# A minibinder at the helical face of a Streptomyces restriction endonuclease subunit S

The surface covered by this binder was largely helical, with exposed hydrophobic side chains bordered by arginines and acidic residues. It belonged to restriction endonuclease subunit S from Streptomyces, and the sequence used may represent a single domain.

Target sequence: MGETMTADVPARPLIPQPSPTVSALRQAVGKIMPASLPAFARELEQAVDEAMDPARQVAEFGPLWRFTTRWAVYVQIQRQPQVAARFRELEDLAAELDDREQIFTVTSELGHILDDAFEAIGLRKP

The binder had 66 residues and three helices, with the second supplying much of the interface.

Starting design: MKKLKDYTVKELKDFLKDLHIILKEEGGERGVFEFSHVARRLAYKVLDDEEKREKIFKFLDELEKQ

This is the structural model for those sequences.
């Protein structure tokens, strides 16, 4: 029973789920996945630039909402070591497969993991 | 048959259009959100040219507005 793992004992989350604000998400990313900080910064710049476009300033679920929600979902996955490992395995598999239908199947499974994470954080959906 | 790493930008856009349809059919509005996430992760993994990634990200933003 010591090191024998049952299927029912997941690893403890690395951090609590942060609030879905830019500052809280940046802190979480820096803490548990600092290698993603450049991507975070670039996607934030793009979201800000798009949000400042006069044609789009009135959208309720605009580019900043999409940015913070994606990163909140990603942190929800990455703070759970077993879920993060599975997600990475599927990303790697999708990149290595050479059959279009198999790639679709793998990316659909990634979608299921994202769906579970999105439900878990309870954010308002469009 | 080829790996996503070997796709041209055009081929990757076409693949992502089909993925968008599939995930939207499976999950509605949430499926579209999932698509945006998956597509960006794949772009980071398979494209090492920042200009190509930017083209894909702008394409994804346009799909999300529809």
């Amino acid at each position: 029973m010591g090191e024998t793992m049952t299927a029912d004992v997941p690893a403890r989350p690395l951090i609590p789920q942060p609030s879905p604000t830019v500052s809280a998400l940046r802190q979480a990313v820096g803490k548990i996945m600092p290698a993603s900080l450049p991507a975070f910064a670039r996607e934030l710049e793009q979201a800000v630039d798009e949000a400042m476009d006069p044609a789009r300033q009135v959208a309720e679920f605009g580019p900043l909402w999409r940015f913070t929600t994606r990163w909140a979902v990603y942190v929800q996955i990455q703070r759970q070591p077993q879920v993060a490992a599975r997600f990475r395995e599927l990303e790697d598999l999708a990149a290595e497969l050479d059959d279009r239908e198999q790639i679709f199947t793998v990316t659909s499974e990634l979608g299921h993991i994202l769906d579970d994470a999105f439900e878990a954080i309870g954010l308002r959906k469009p | 048959m080829k790996k996503l790493k070997d796709y041209t930008v055009k081929e990757l856009k076409d693949f992502l259009k089909d993925l968008h349809i599939i995930l939207k059919e499976e999950g509605g509005e949430r499926g579209v959100f999932e698509f945006s996430h998956v597509a960006r992760r794949l772009a980071y993994k398979v494209l090492d040219d920042e200009e190509k990634r930017e083209k894909i990200f702008k394409f994804l933003d346009e799909l999300e507005k529809q």

Every structure and every effect on binding described here was computed, and none was measured. Each trial made one or more replacements in the template, meaning the best design so far, and was compared with it.

## The second helix and its flanking contacts

Trial 1 made R41V in the second helix of the starting design. Binder Arg41 had lain against target Tyr74 and Glu91, forming a hydrogen bond with the first and a salt bridge with the second. The variant was predicted to bind far worse. Valine touched target Phe87 and Glu91 but made neither polar interaction, suggesting that the site called for arginine's reach and charged tip.

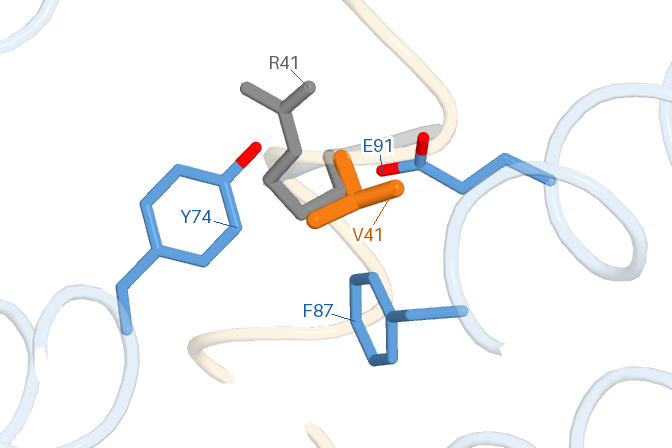
R41V beside target Tyr74, Phe87 and Glu91, with the old side chain in gray, the new one in orange and target residues in blue. Only one of the repeated predictions is pictured each time, with dashes for its possible hydrogen bonds; some don't hold up in repeat predictions, and the text doesn't count them.

Trial 2 combined Y44F+K65R. Binder Tyr44 had touched target Ala39 and hydrogen-bonded to Glu43, while binder Lys65, on the third helix, had rested against target Arg56. The pair underperformed in silico. Phenylalanine found no lasting partner, and the new arginine formed a salt bridge with target Glu50 while lying close to the positive Arg56. The missing hydroxyl, charge repulsion or both could have been responsible.

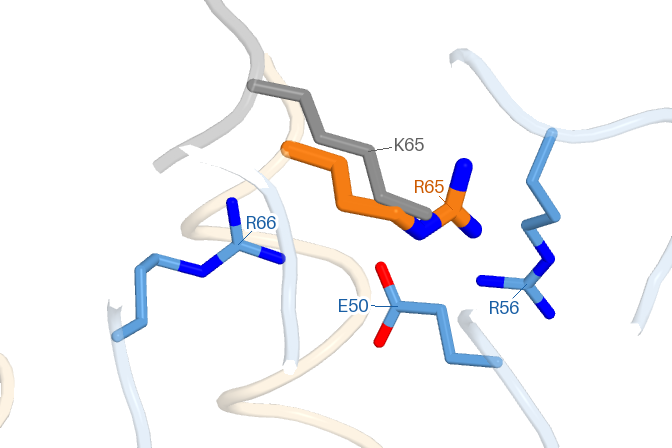
K65R with target Glu50, Arg56 and Arg66.

Trial 3 introduced L19W+F57S. Binder Leu19, on the first helix, had contacted target Phe104 and Thr107, and binder Phe57, on the third, had grazed target Gln46. This variant was inferior by the score. Tryptophan kept leucine's partners, serine made no persistent contact, and binder Tyr44 lost its hydrogen bond. Extra bulk at one site or a missing ring at the other may have shifted the helices.

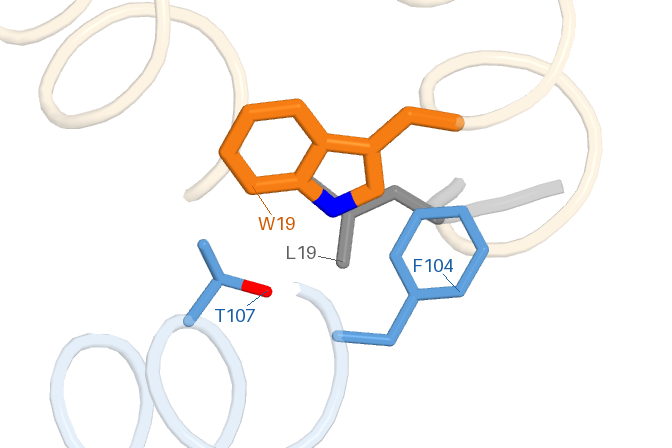
L19W with target Phe104 and Thr107.

Trial 4 made E34F on the second helix. Binder Glu34 had touched target Gly111, Leu114 and Asp115, despite sharing the aspartate's negative charge. The replacement was predicted to be deleterious. The ring met target Leu114, Asp115 and Phe118, but binder His37 lost contact with target Val73 and binder Tyr44 again lost its hydrogen bond. Accommodating the ring may have cost more than relieving the repulsion gained.

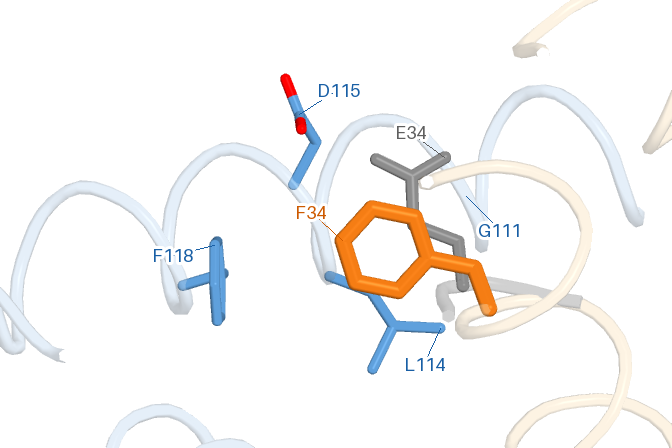
E34F among target Gly111, Leu114, Asp115 and Phe118.

## The third helix at the charged edge

Trial 5 tested E64Y, where binder Glu64 had formed a salt bridge with target Arg66. The replacement was predicted to be neutral, and the template was retained. Tyrosine lay against the same arginine. Exposed salt bridges often contribute little because water competes for both charges, so the ring's contact may have been an even exchange.

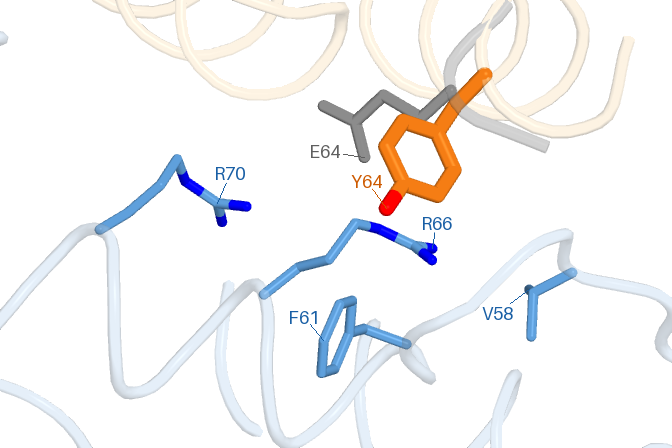
E64Y with target Val58, Phe61, Arg66 and Arg70.

Trial 6 paired F57V+E64S, changing the binder residues that had brushed target Gln46 and bridged to target Arg66, respectively. The variant was predicted to bind worse. Valine still skimmed the glutamine, while serine had no stable partner. Given trial 5, the lost salt bridge alone seemed an incomplete explanation: serine offered no substitute contact, and removing the phenylalanine may also have mattered.

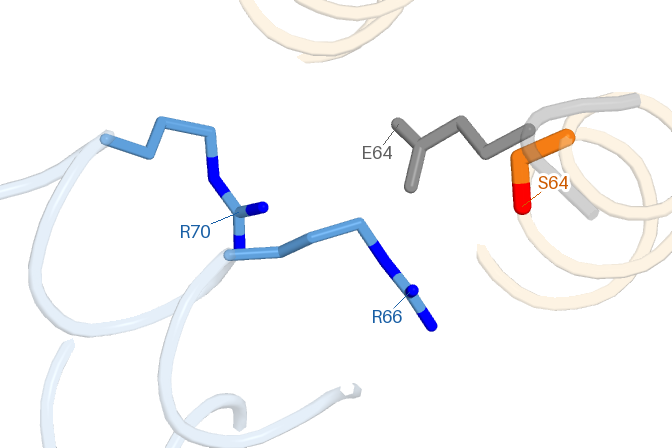
E64S with target Arg66 and Arg70.

## The hydrophobic surface under the first and second helices

Trial 7 made F15I+H37K. Binder Phe15 had rested on target Arg100, Ile103 and Phe104, and binder His37 on target Arg70, Val73, Tyr74 and Leu114. The pair was far inferior by the score, and the binder could not be placed reliably. A lysine near target Arg70 might have been repelled, or isoleucine might have covered too little surface, but there were no dependable contacts to check either idea.

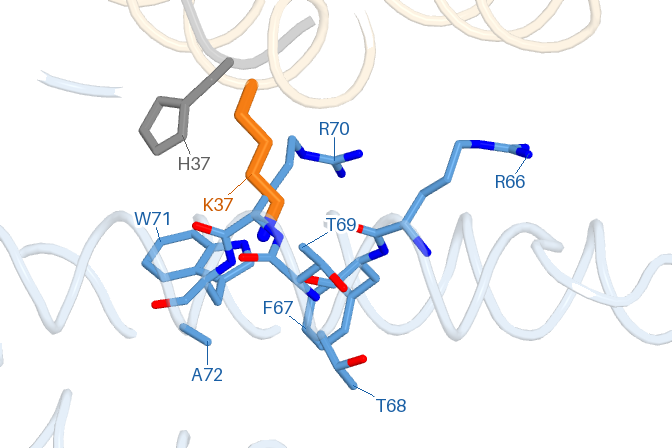
H37K, with the variant laid onto the earlier design's pose, near target residues Arg66 through Ala72.

Trial 8 combined K3H+F33G. Binder Lys3, in the opening loop, had formed a salt bridge with target Glu96, and binder Phe33 had touched target Thr69, Arg70, Val73 and Phe118. The variant underperformed severely in silico, and its position on the target was uncertain. Glycine removes a side chain and tends to destabilize helices, making it a plausible cause, although the loop replacement could have contributed.

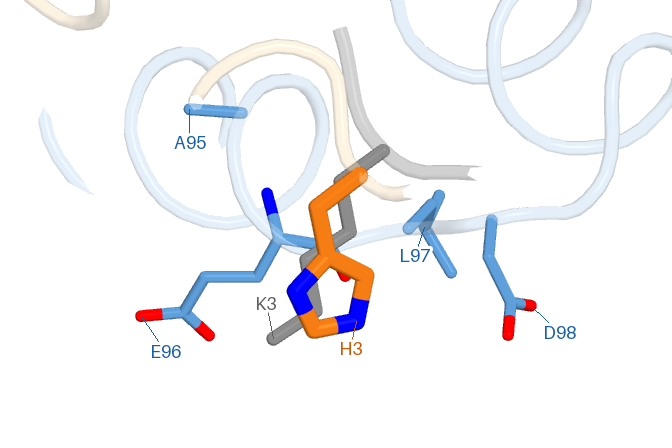
K3H with target Ala95, Glu96, Leu97 and Asp98.

Trial 9 introduced F33L+V38I. Binder Phe33 had occupied the patch around target Thr69 and Phe118, while binder Val38 had touched target Thr107 and Leu110. The pair was predicted to bind better and became the template. Leucine contacted target Trp65 and Arg66, and isoleucine kept valine's partners while reaching target Leu114. Either could have improved the fit, and this trial alone did not separate them.

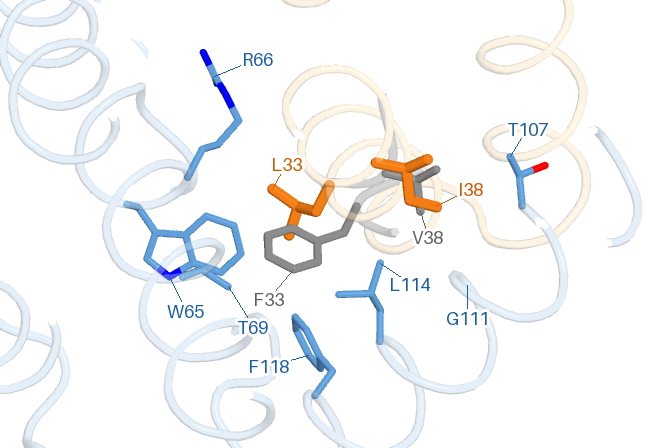
F33L+V38I with target Trp65, Arg66, Thr69, Thr107, Gly111, Leu114 and Phe118.

Trial 10 made L23F in the first helix, where binder Leu23 had lacked any consistent contact with the target. The variant was superior by the score and was carried forward as the template. Phenylalanine reached target Thr107 and Gly111. Glycine leaves open space on a helix surface, and the larger side chain probably filled space that leucine had left empty.

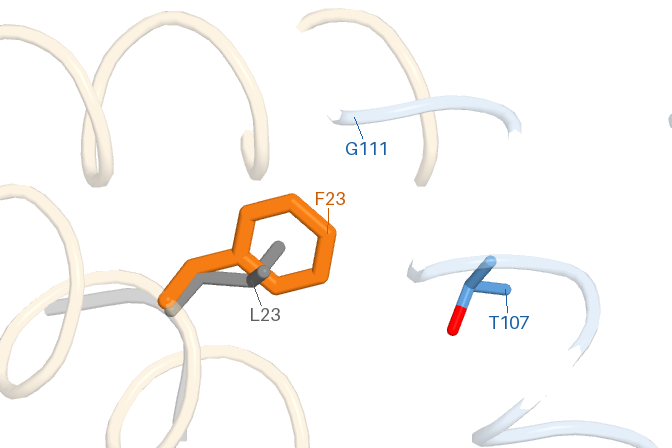
L23F with target Thr107 and Gly111.

Trial 11 tested I38G, where binder Ile38 had sat against target Thr107, Leu110 and Leu114. The replacement was predicted to be strongly deleterious. Glycine retained only a glancing contact with target Leu114, and binder Leu33 lost target Thr69 and Arg70. A cavity in the interface and a more flexible helix were both likely costs.

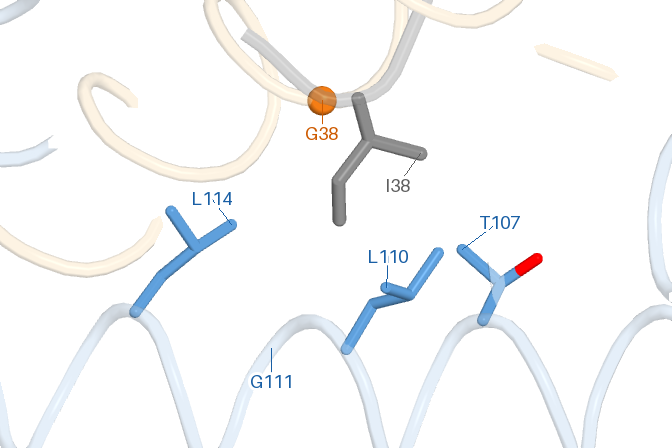
I38G with target Thr107, Leu110, Gly111 and Leu114.

Trial 12 made L33F, restoring the starting residue. In this template, binder Leu33 had touched target Trp65, Arg66, Thr69, Arg70 and Phe118. The variant was predicted to bind worse. Phenylalanine kept those partners except Phe118, which binder Glu34 also lost. This single replacement showed a computed preference for leucine in this background, perhaps because its shape fitted more easily than a flat ring.

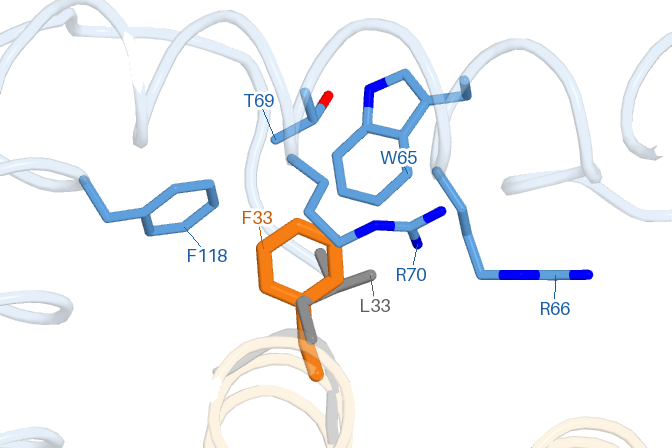
L33F with target Trp65, Arg66, Thr69, Arg70 and Phe118.

Trial 13 tested L19W alone, with binder Leu19 still lying against target Phe104 and Thr107. The variant was far inferior by the score. Tryptophan kept these contacts and added a hydrogen bond to the threonine, but binder Phe23 lost its hold on target Thr107 and Gly111. The bulky ring probably displaced its neighbor, which might explain the milder loss in trial 3, when that phenylalanine was absent.

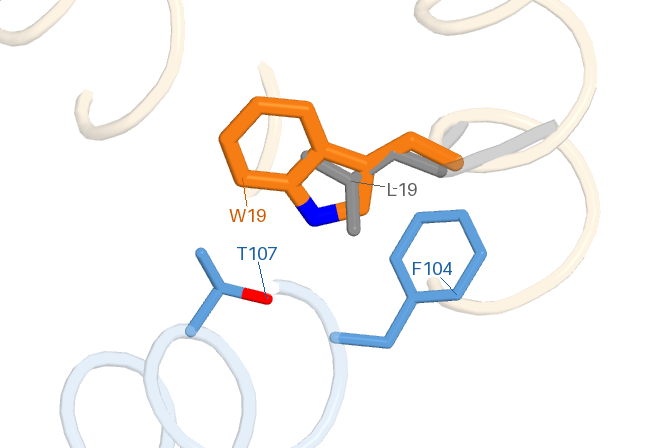
L19W beside target Phe104 and Thr107.

Trial 14 combined L19Q+R30M. Binder Leu19 had contacted target Phe104 and Thr107, while binder Arg30 had touched target Phe118 and formed a salt bridge with Glu119. The pair was predicted to bind far worse. Glutamine touched target Phe104 and hydrogen-bonded to Thr107, and methionine met target Phe118 and Lys125 without the salt bridge. Binder Phe23 lost target Gly111, and binder Arg41 lost its polar interactions. Either replacement could have unsettled the interface, and again a new hydrogen bond did not appear to compensate.

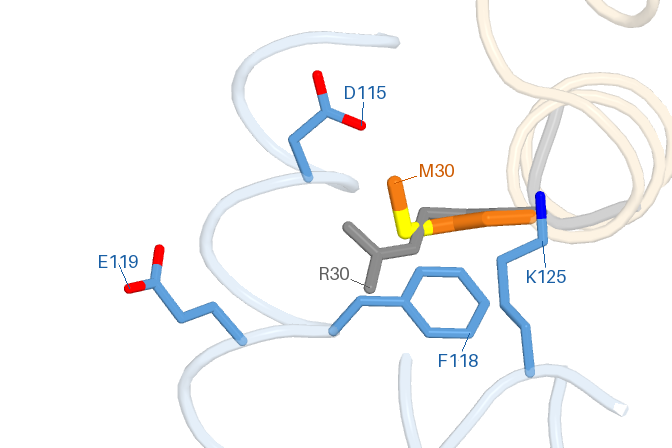
R30M with target Asp115, Phe118, Glu119 and Lys125.

Trial 15 made H37I+F59L. Binder His37 had by now settled against target Tyr74, Phe87 and Leu114, whereas binder Phe59 had no regular target partner. The variant outperformed the template in silico and took its place. Isoleucine contacted target Arg70, Val73 and Leu114, and the new leucine stayed off the interface. Binder Asp61 gained a hydrogen bond to target Gln46, and binder Lys65 a salt bridge to target Glu50. Isoleucine plausibly suited the largely nonpolar patch, though leucine might have helped by repositioning the third helix.

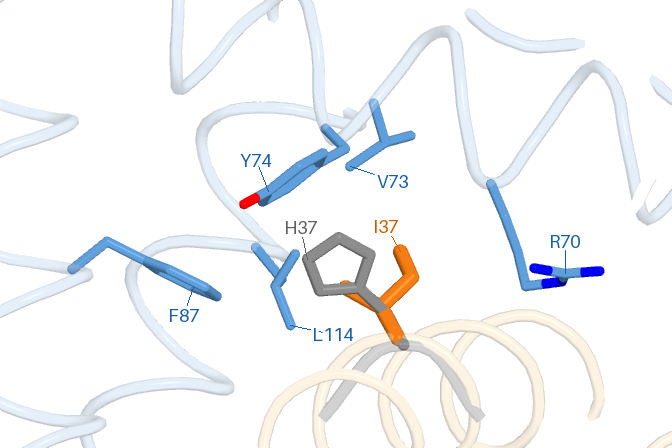
H37I with target Arg70, Val73, Tyr74, Phe87 and Leu114.

## Charged residues bordering the hydrophobic surface

Trial 16 tested D18T in the first helix, where binder Asp18 had formed a salt bridge with target Arg100. The replacement was predicted to be neutral and was not kept. Threonine touched target Phe104 instead, so the salt bridge was apparently dispensable or offset by the new contact.

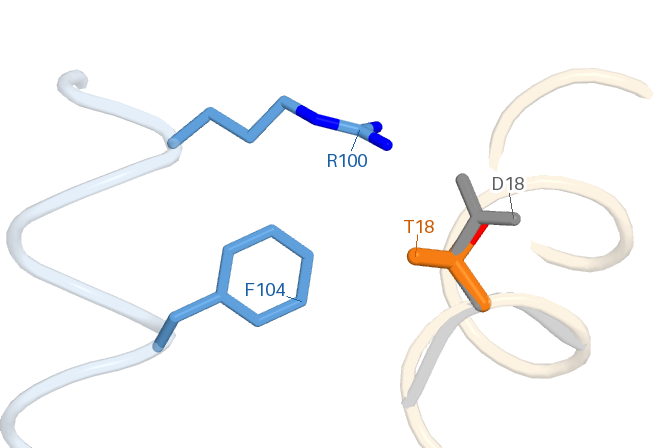
D18T with target Arg100 and Phe104.

Trial 17 paired E34D+R41F. Binder Glu34 had touched target Leu114 and Phe118 and hydrogen-bonded to the backbone of Asp115, while binder Arg41 had engaged target Tyr74 and Glu91. The pair underperformed in silico. The shorter aspartate kept target Leu114 and stayed near the negative Asp115, but lost the hydrogen bond. Phenylalanine merely rested against target Glu91. Lost polar interactions at either position could have accounted for the result.

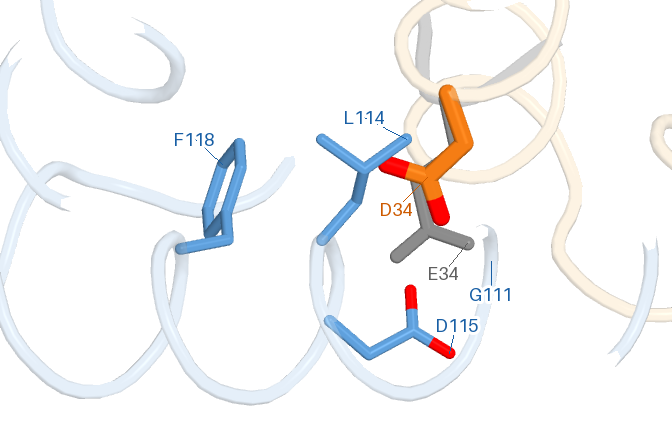
E34D with target Gly111, Leu114, Asp115 and Phe118.

## The interface as a whole

The best design was the template from trial 15, carrying L23F+F33L+H37I+V38I+F59L. It was predicted to bind far better than the starting design, and its interface was modelled with confidence.

Final design: MKKLKDYTVKELKDFLKDLHIIFKEEGGERGVLEFSIIARRLAYKVLDDEEKREKIFKLLDELEKQ

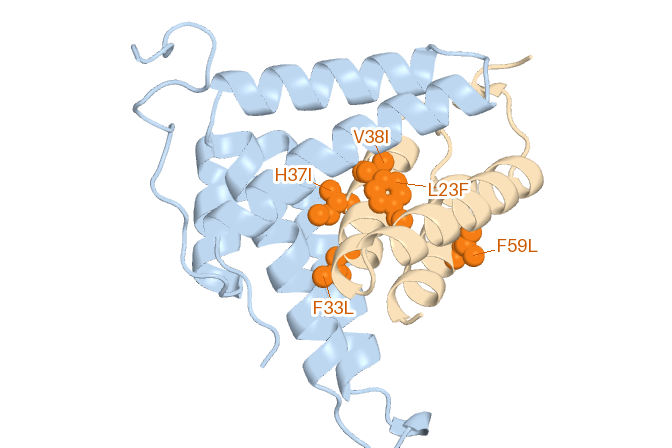
The final complex, with the target in pale blue, the binder in pale orange and the side chains that differ from the start as orange spheres.

The predictions favored closely fitted hydrophobic side chains at the center of the interface. On the binder's second helix, these were Leu33 near target Trp65 and Phe118, Ile37 against target Val73 and Leu114, and Ile38 against target Thr107, Leu110 and Leu114, although both isoleucines arrived alongside other replacements. On the first helix, they favored an aromatic Phe23 over target Gly111 and a medium-sized, nonpolar Leu19 against target Phe104.

Around that center, the favored designs kept long, charged side chains: binder Arg41 for target Tyr74 and Glu91, and binder Glu34 despite the nearby negative charge. The salt bridges of binder Asp18 and Glu64 could each be traded for another contact. Binder Phe15, Arg30 and Tyr44 seemed worth retaining, though the evidence came only from paired replacements. The predictions argued against glycine in the second helix, hydrophobic substitutes for binder Arg41, phenylalanine at binder positions 33 and 34, and an oversized or polar residue at binder position 19, even one that added a hydrogen bond.